Target, a DUF2019 domain-containing protein from Eubacteriales (possibly one domain of it): MSDINAIILEFVDASINNGIAQENGNSNQANKFYRVIQKKIKWLNEHGEICNPIFLKLLHHENDYVRYYTACALLHAKNNDALDTLLALTEKKGLVGFSSKMTIKEYKEGNI

Starting nanobody, numbered sequentially along the chain: EVQLVESGGGLVQAGGSLRLSCVASGIKIGIPRMAWYRQPPGNERDWVATIAGRKIYYADSVKGRFTVSRDNAKNTLYLQMNSLEPEDTATYYCWDPMFMIWGQGTLVTVSS

A model of the two together, with the target as the first chain:
Amino acid sequence: MSDINAIILEFVDASINNGIAQENGNSNQANKFYRVIQKKIKWLNEHGEICNPIFLKLLHHENDYVRYYTACALLHAKNNDALDTLLALTEKKGLVGFSSKMTIKEYKEGNI
Amino acid sequence: EVQLVESGGGLVQAGGSLRLSCVASGIKIGIPRMAWYRQPPGNERDWVATIAGRKIYYADSVKGRFTVSRDNAKNTLYLQMNSLEPEDTATYYCWDPMFMIWGQGTLVTVSS
């Protein structure tokens, strides 16, 4: 069985649910799903799978929070599509748009 | 792992002052990307203030009364609240817009 498919499914589910919790002000649930998201990203990095094509396709996912967390995970690798995804997300309403603006600013300033 | 812990909440008389702290761990303060939100009892979470780089932004309802500051050596963000009104009664949260992580909140009650 491929662990990569289960990891990516769990990452997507956690990102979607994080987004619901963020926009509803449910901070406990938002933090819960954030921790799941980070564990899955850590797994992908540790197993050399961060650039796996299935994960890279998530930059084009329909859910903005999936796109956000995928892009953030790929900024360290200096992936140009990740930066383009964040730039597009800055136009979105709510916390994801605001967070995208801040992340781009930190990236351009060399802080990340 | 990124964590935010608020403290300094309590009961205060109208016209009084209170200083809240948000201690960050798992990140190095030198990146002043933090926000304060508050949730009045039975109401939605409202934005209070954001520090972004050298710029500080405030909601109109708190301008001139609230001040954000930071202490990099203590990895701590502060919210100084002066001229408190009963309408300021809320649970106050800090939020990291880049990691999209919340603190657990600290309750402020302003009595008339």

Every structure and binding outcome here came from computation, with no experiment behind it.

## Variant 1: M100->Y

For M100->Y in CDR3, the model expected binding to fall sharply. The methionine had nestled among target Q22, Y65, Y68, L95 and S99, with its backbone hydrogen-bonded to Q22. The variant could not be docked reliably, perhaps because a rigid ring could not follow the same contours. The starting design remained the running best.

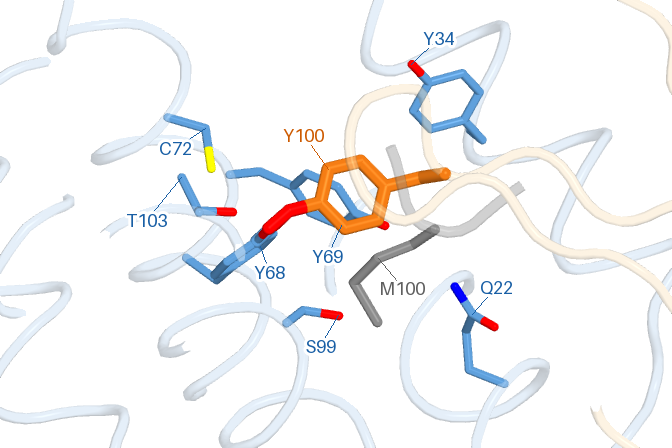
Binder M100->Y near target Q22, Y68, Y69 and S99, with the old side chain gray, the new one orange and target residues blue. Throughout, dashed lines are the polar contacts of just the one model drawn; the description keeps to bonds found in a majority of the models.

## Variant 2: I31->R

With I31->R in CDR1, the complex was predicted to be about as stable as before. Arginine kept isoleucine's contact with target N111 and added a hydrogen bond to its backbone, while binder T50 came against target F98. An exposed hydrogen bond competes with water, which may explain the lack of benefit. The mutation was not kept.

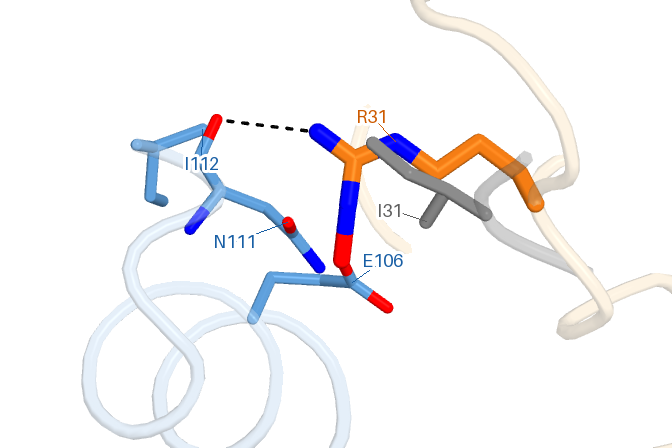
Binder I31->R beside target E106, N111 and I112.

## Variant 3: M100->N

The predicted effect of M100->N on binding was strongly unfavorable, and the mutation was dropped. No trustworthy pose emerged. Asparagine is short and polar, so it probably could not replace methionine's packing against target Y65, Y68 and L95.

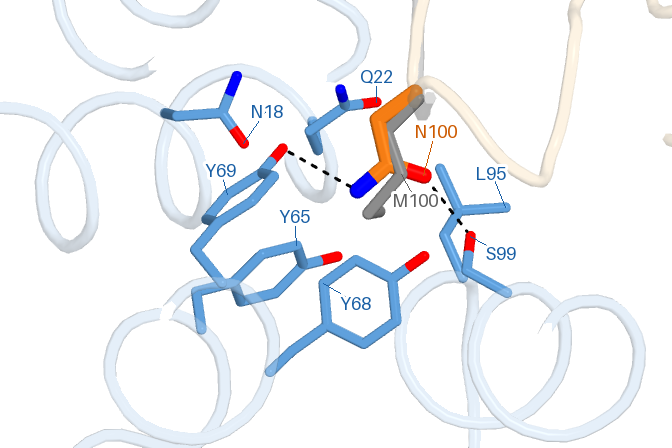
Binder M100->N near target Q22, Y65, Y68 and L95.

## Variant 4: P97->I

For P97->I in CDR3, the model expected binding to rise. Isoleucine preserved proline's contacts with target F98 and M102 and its backbone hydrogen bond to target S99. It also packed against S99, and binder M98 gained contact with target M102. The branched side chain seemed to cover this largely nonpolar helical surface more fully. This variant became the running best.

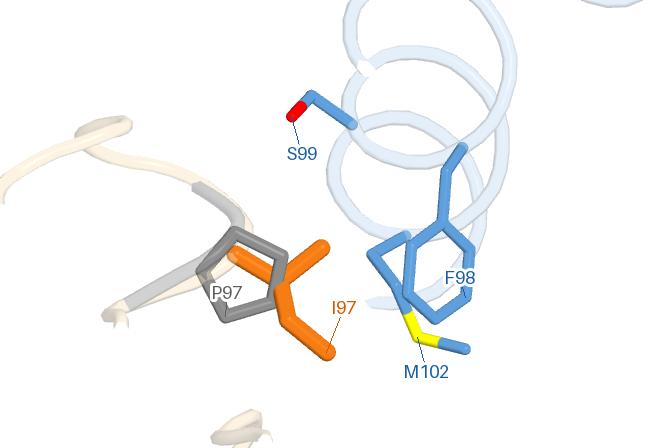
Binder P97->I with target F98, S99 and M102.

## Variant 5: M100->N

When M100->N was tried on the I97 background, the complex was predicted to be less stable than the running best. This time a pose was available. Asparagine kept its hold on target Q22 and hydrogen-bonded to Y69 and S99, but lost the packing against Y65, Y68, L95 and S99. The polar bonds apparently did not repay that loss, and methionine stayed.

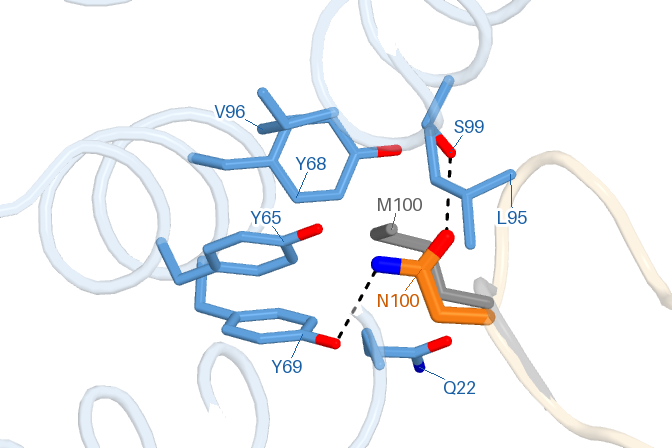
Binder M100->N among target Q22, Y65, Y68, Y69, L95 and S99.

## Variant 6: I97->V

The computed effect of I97->V on binding was unfavorable. Valine touched the same target residues, F98, S99 and M102, and kept the backbone hydrogen bond. Being one carbon smaller, it may have filled the space less snugly. Isoleucine was retained.

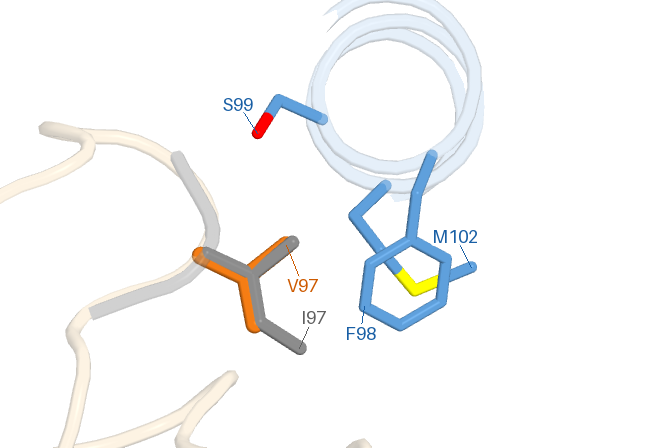
Binder I97->V with target F98, S99 and M102.

## Variant 7: F99->R

For F99->R in CDR3, binding was expected to rise. Both side chains lay against target Y34, and the only other difference was that framework R45 lost contact with target G25. Arginine can offer a tyrosine ring a cation-pi interaction while remaining partly solvated, although the contacts did not establish that explanation. R99 joined I97 in the running best.

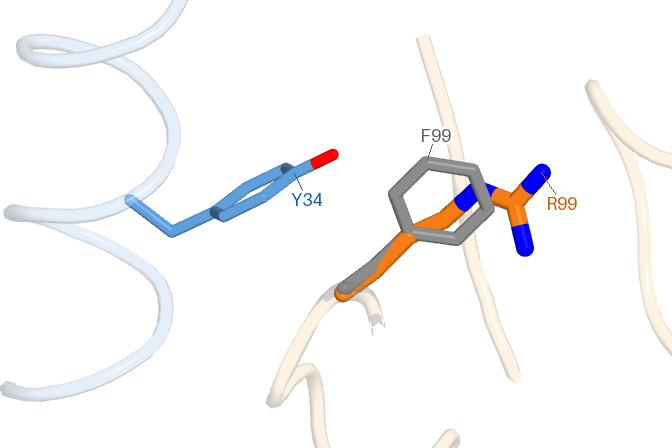
Binder F99->R beside target Y34.

## Variant 8: T50->P

Once the binder acquired T50->P in CDR2, the predicted complex was less stable. Threonine had only grazed target F98, whereas proline packed against it, so the contacts did not account for the decline. Proline lacks a backbone NH and may have disturbed the nanobody's strand. It was discarded.

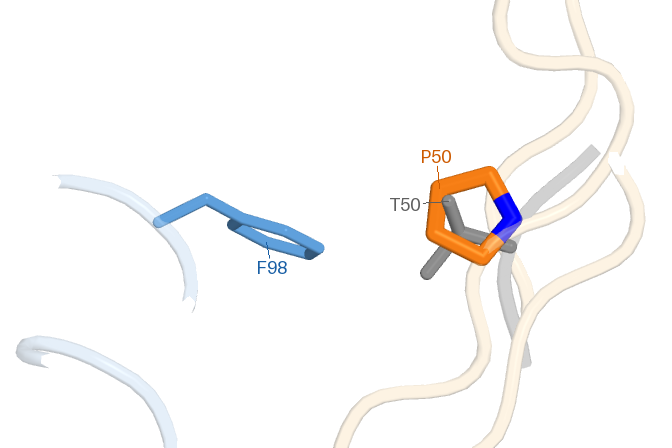
Binder T50->P beside target F98.

## Variant 9: R33->Q + T50->I + R99->Q

The predicted effect of R33->Q + T50->I + R99->Q on binding was unfavorable, and none was kept. In CDR1, R33 had packed on target M102 and E106 and formed salt bridges with E106 and E109, despite the like charge of nearby K105. Glutamine gave up the E106 and E109 interactions, keeping the M102 contact and hydrogen-bonding to its backbone.

Binder I50 packed against target F98, and binder Q99 added a hydrogen bond to its contact with target Y34. Binder A52 and M98 both lost touch with target M102. The missing salt bridges were a plausible cause, but no mutation was tested alone.

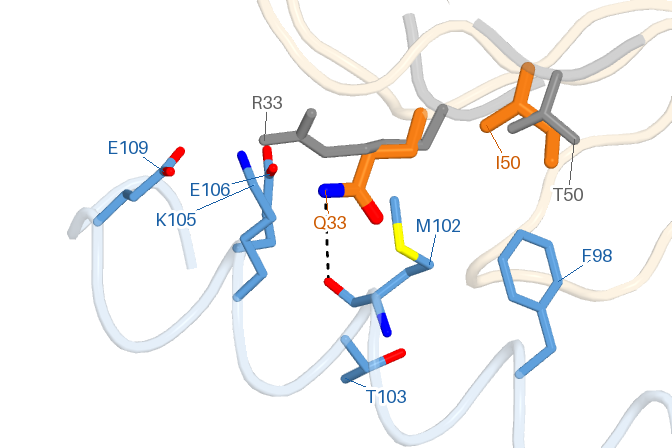
Binder R33->Q + T50->I near target F98, M102, K105, E106 and E109.

## Variant 10: Y57->E + M98->L + M100->D

For Y57->E + M98->L + M100->D, the model expected binding to fall steeply. It found no dependable pose, and the set was dropped. Binder Y57 in CDR2 had made no lasting target contact, whereas M98 and M100 sat within the interface. Aspartate in methionine's largely nonpolar site at 100 was the likeliest culprit, though this variant could not separate the effects.

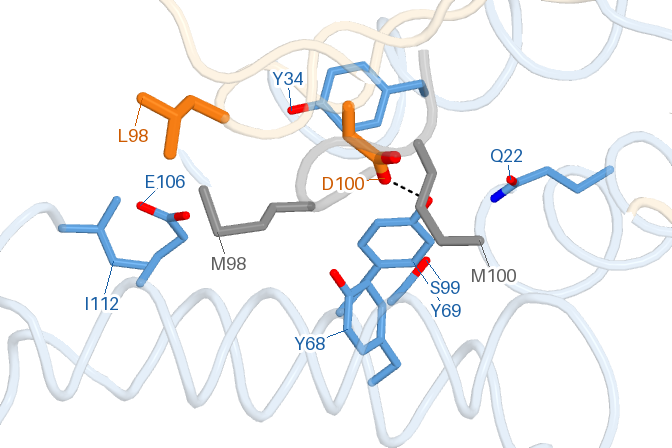
Binder M98->L + M100->D near target Q22, Y68, Y69, S99 and E106.

## Variant 11: M98->L

With M98->L alone, the modelled complex was about as stable as the running best. Leucine reproduced methionine's backbone hydrogen bond to target Y68 and its packing against target M102, T103 and E106, and binder R45 returned to target G25. A similarly sized hydrophobic residue seemed sufficient, but with no clear gain, methionine stayed.

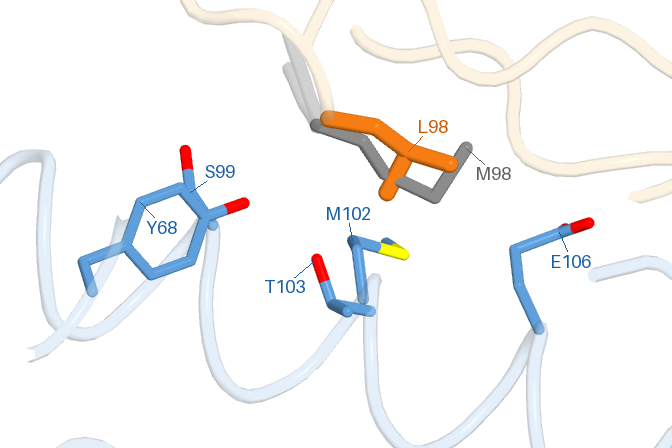
Binder M98->L with target Y68, M102, T103 and E106.

## Variant 12: A52->L

The computed effect of A52->L in CDR2 on binding was unfavorable. Alanine already touched target M102, and leucine reached no new partner, although binder R45 regained target G25. The extra bulk may have crowded a spot that a methyl group already filled. Alanine was retained.

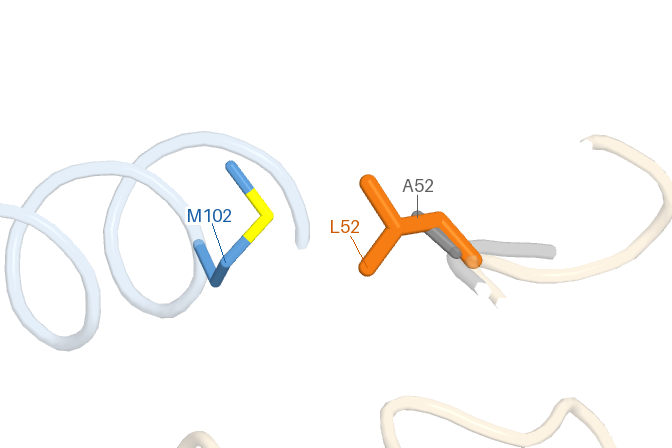
Binder A52->L beside target M102.

## Variant 13: M100->R

For M100->R, binding was expected to drop sharply. Arginine kept most of methionine's contacts, trading the packing on target L95 for a hydrogen bond to its backbone. It also packed against target Y69 and hydrogen-bonded to Y69 and S99. The cost of burying a charge among these tyrosines probably outweighed the new bonds, and the mutation was dropped.

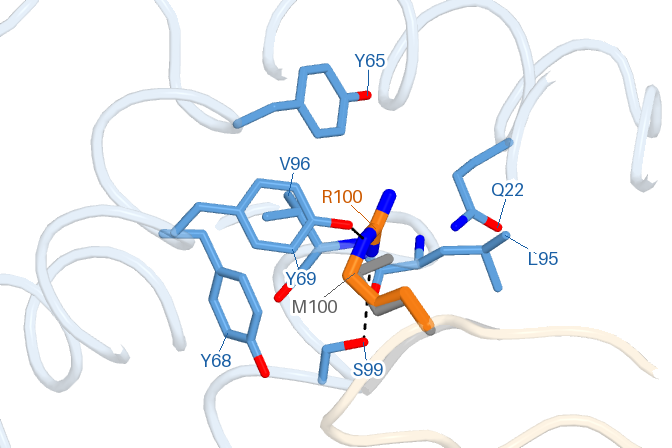
Binder M100->R among target Q22, Y65, Y68, Y69, L95 and S99.

## Variant 14: I101->D

With I101->D in CDR3, the complex was predicted to be far less stable. Isoleucine had rested against target N31 and Y34, and the variant had no convincing placement. A short, charged side chain was presumably a poor substitute for hydrocarbon beside the tyrosine ring. Isoleucine stayed.

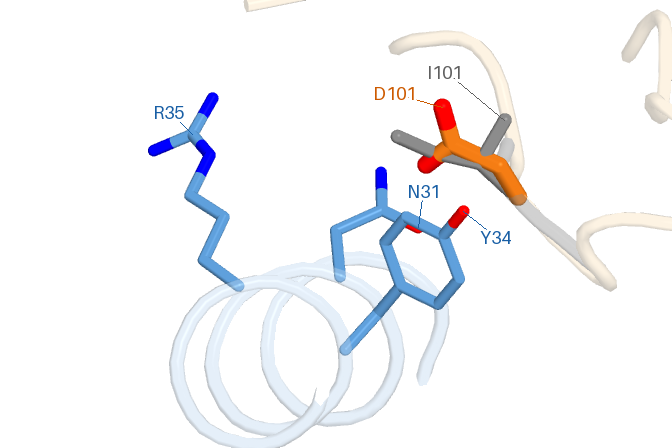
Binder I101->D near target N31, Y34 and R35.

## Variant 15: Y57->E

The predicted effect of Y57->E alone on binding was essentially null, and it was not kept. Neither side chain engaged the target consistently. Elsewhere, binder R45 gained target G25 and binder A52 lost target M102. Since M98->L had also been tolerated alone, suspicion for variant 10 fell further on M100->D.

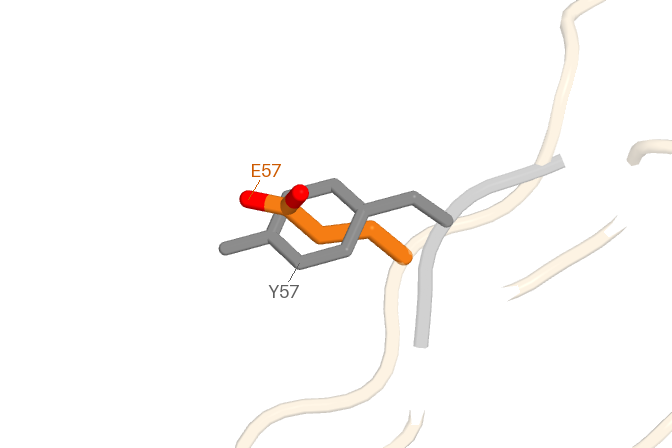
Binder Y57->E, with no target residue close enough to be drawn.

## Variant 16: R99->W

For R99->W, the model expected binding to fall a long way. Tryptophan still packed against target Y34, so the contacts did not explain the size of the loss. Together with the earlier phenylalanine, it suggested that this position preferred a flexible, charged side chain to a bulky aromatic one. Arginine was retained.

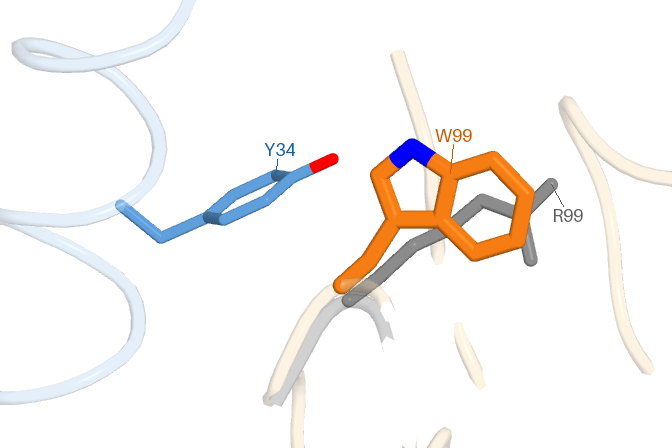
Binder R99->W beside target Y34.

## Variant 17: I29->V

With I29->V in CDR1, the predicted stability of the complex was about unchanged. Neither residue had a steady target contact, consistent with little sensitivity to this small trim. Binder A52 slipped away from target M102, and the mutation was not carried forward.

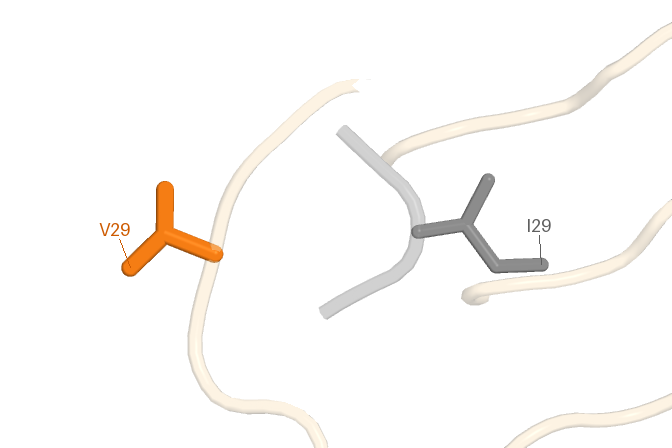
Binder I29->V, with the old binder laid onto the new pose and no target residue close enough to be drawn.

## Variant 18: R33->Y + M100->R + I101->H

The computed effect of R33->Y + M100->R + I101->H on binding was strongly unfavorable, and all were discarded. No reliable pose was found. The set removed the charge that paired with target E106 and E109, put a charge at binder position 100, and placed a polar ring where isoleucine had met target N31 and Y34. M100->R had caused a large predicted loss alone, so the other mutations could not be judged.

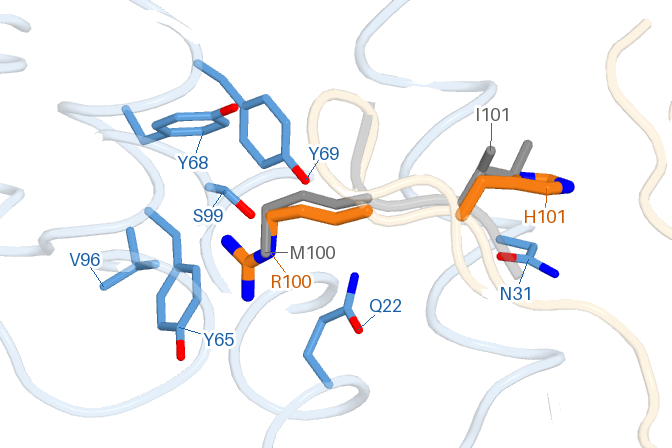
Binder M100->R + I101->H near target Q22, N31, Y65, Y68 and Y69.

## Variant 19: G30->S + P32->L + M34->I

For G30->S + P32->L + M34->I in CDR1, binding was expected to rise. None of these positions touched the target steadily, before or after. Binder R45 regained target G25, while binder R33 lost its salt bridge to target E109 and binder I101 lost target N31. These shifts did not explain the gain. Replacing glycine and proline may have reshaped the loop, but no single mutation could be credited. All were carried forward.

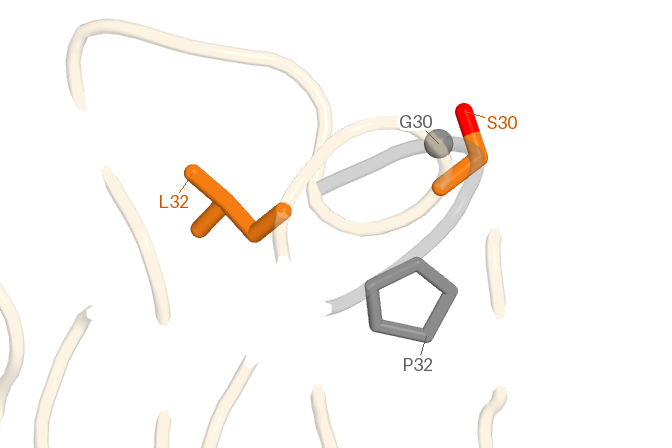
Binder G30->S + P32->L, with no target residue close enough to be drawn.

## The resulting design

The best design overall was variant 19, carrying G30->S + P32->L + M34->I + P97->I + F99->R. Its predicted binding was far better than that of the start, and its interface was modelled with confidence.

Final sequence: EVQLVESGGGLVQAGGSLRLSCVASGIKISILRIAWYRQPPGNERDWVATIAGRKIYYADSVKGRFTVSRDNAKNTLYLQMNSLEPEDTATYYCWDIMRMIWGQGTLVTVSS

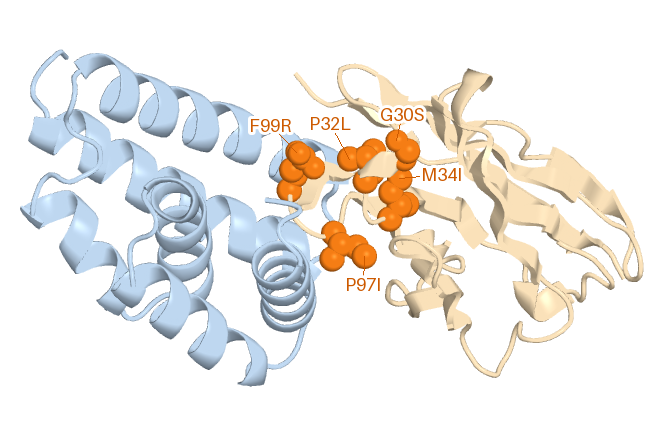
The whole final complex, with the target pale blue, the binder pale orange and side chains that differ from the start as orange spheres.

## What the predictions favored

The predictions favored a largely hydrophobic CDR3 laid against the target's helices. Binder position 100 did best with methionine, flexible and uncharged, among target Q22, Y65, Y68, L95 and S99. Position 97 preferred isoleucine to proline or valine against target F98 and M102, and position 98 accepted methionine or leucine. Beside target Y34, the model favored arginine at 99 and isoleucine at 101. Backbone hydrogen bonds from binder 97, 98 and 100 to target S99, Y68 and Q22, respectively, persisted from start to finish.

Around that core, the predictions supported a small alanine at binder 52 and, more tentatively, arginine at 33 opposite target E106. Binder W95 on target L95 and F98, W102 at target Q22, S27 and N31, and E1 paired with target R35 were present in the final interface but never varied. The CDR1 substitutions were favored as a set, despite making no steady contact.

The choices to avoid, by these predictions, were tyrosine, asparagine or a charge at binder 100, aspartate at 101, tryptophan at 99, proline at 50 and leucine at 52. Extra hydrogen bonds did not improve predicted binding in the variants that gained them, and a close nonpolar fit at 97 and 100 appeared to matter more.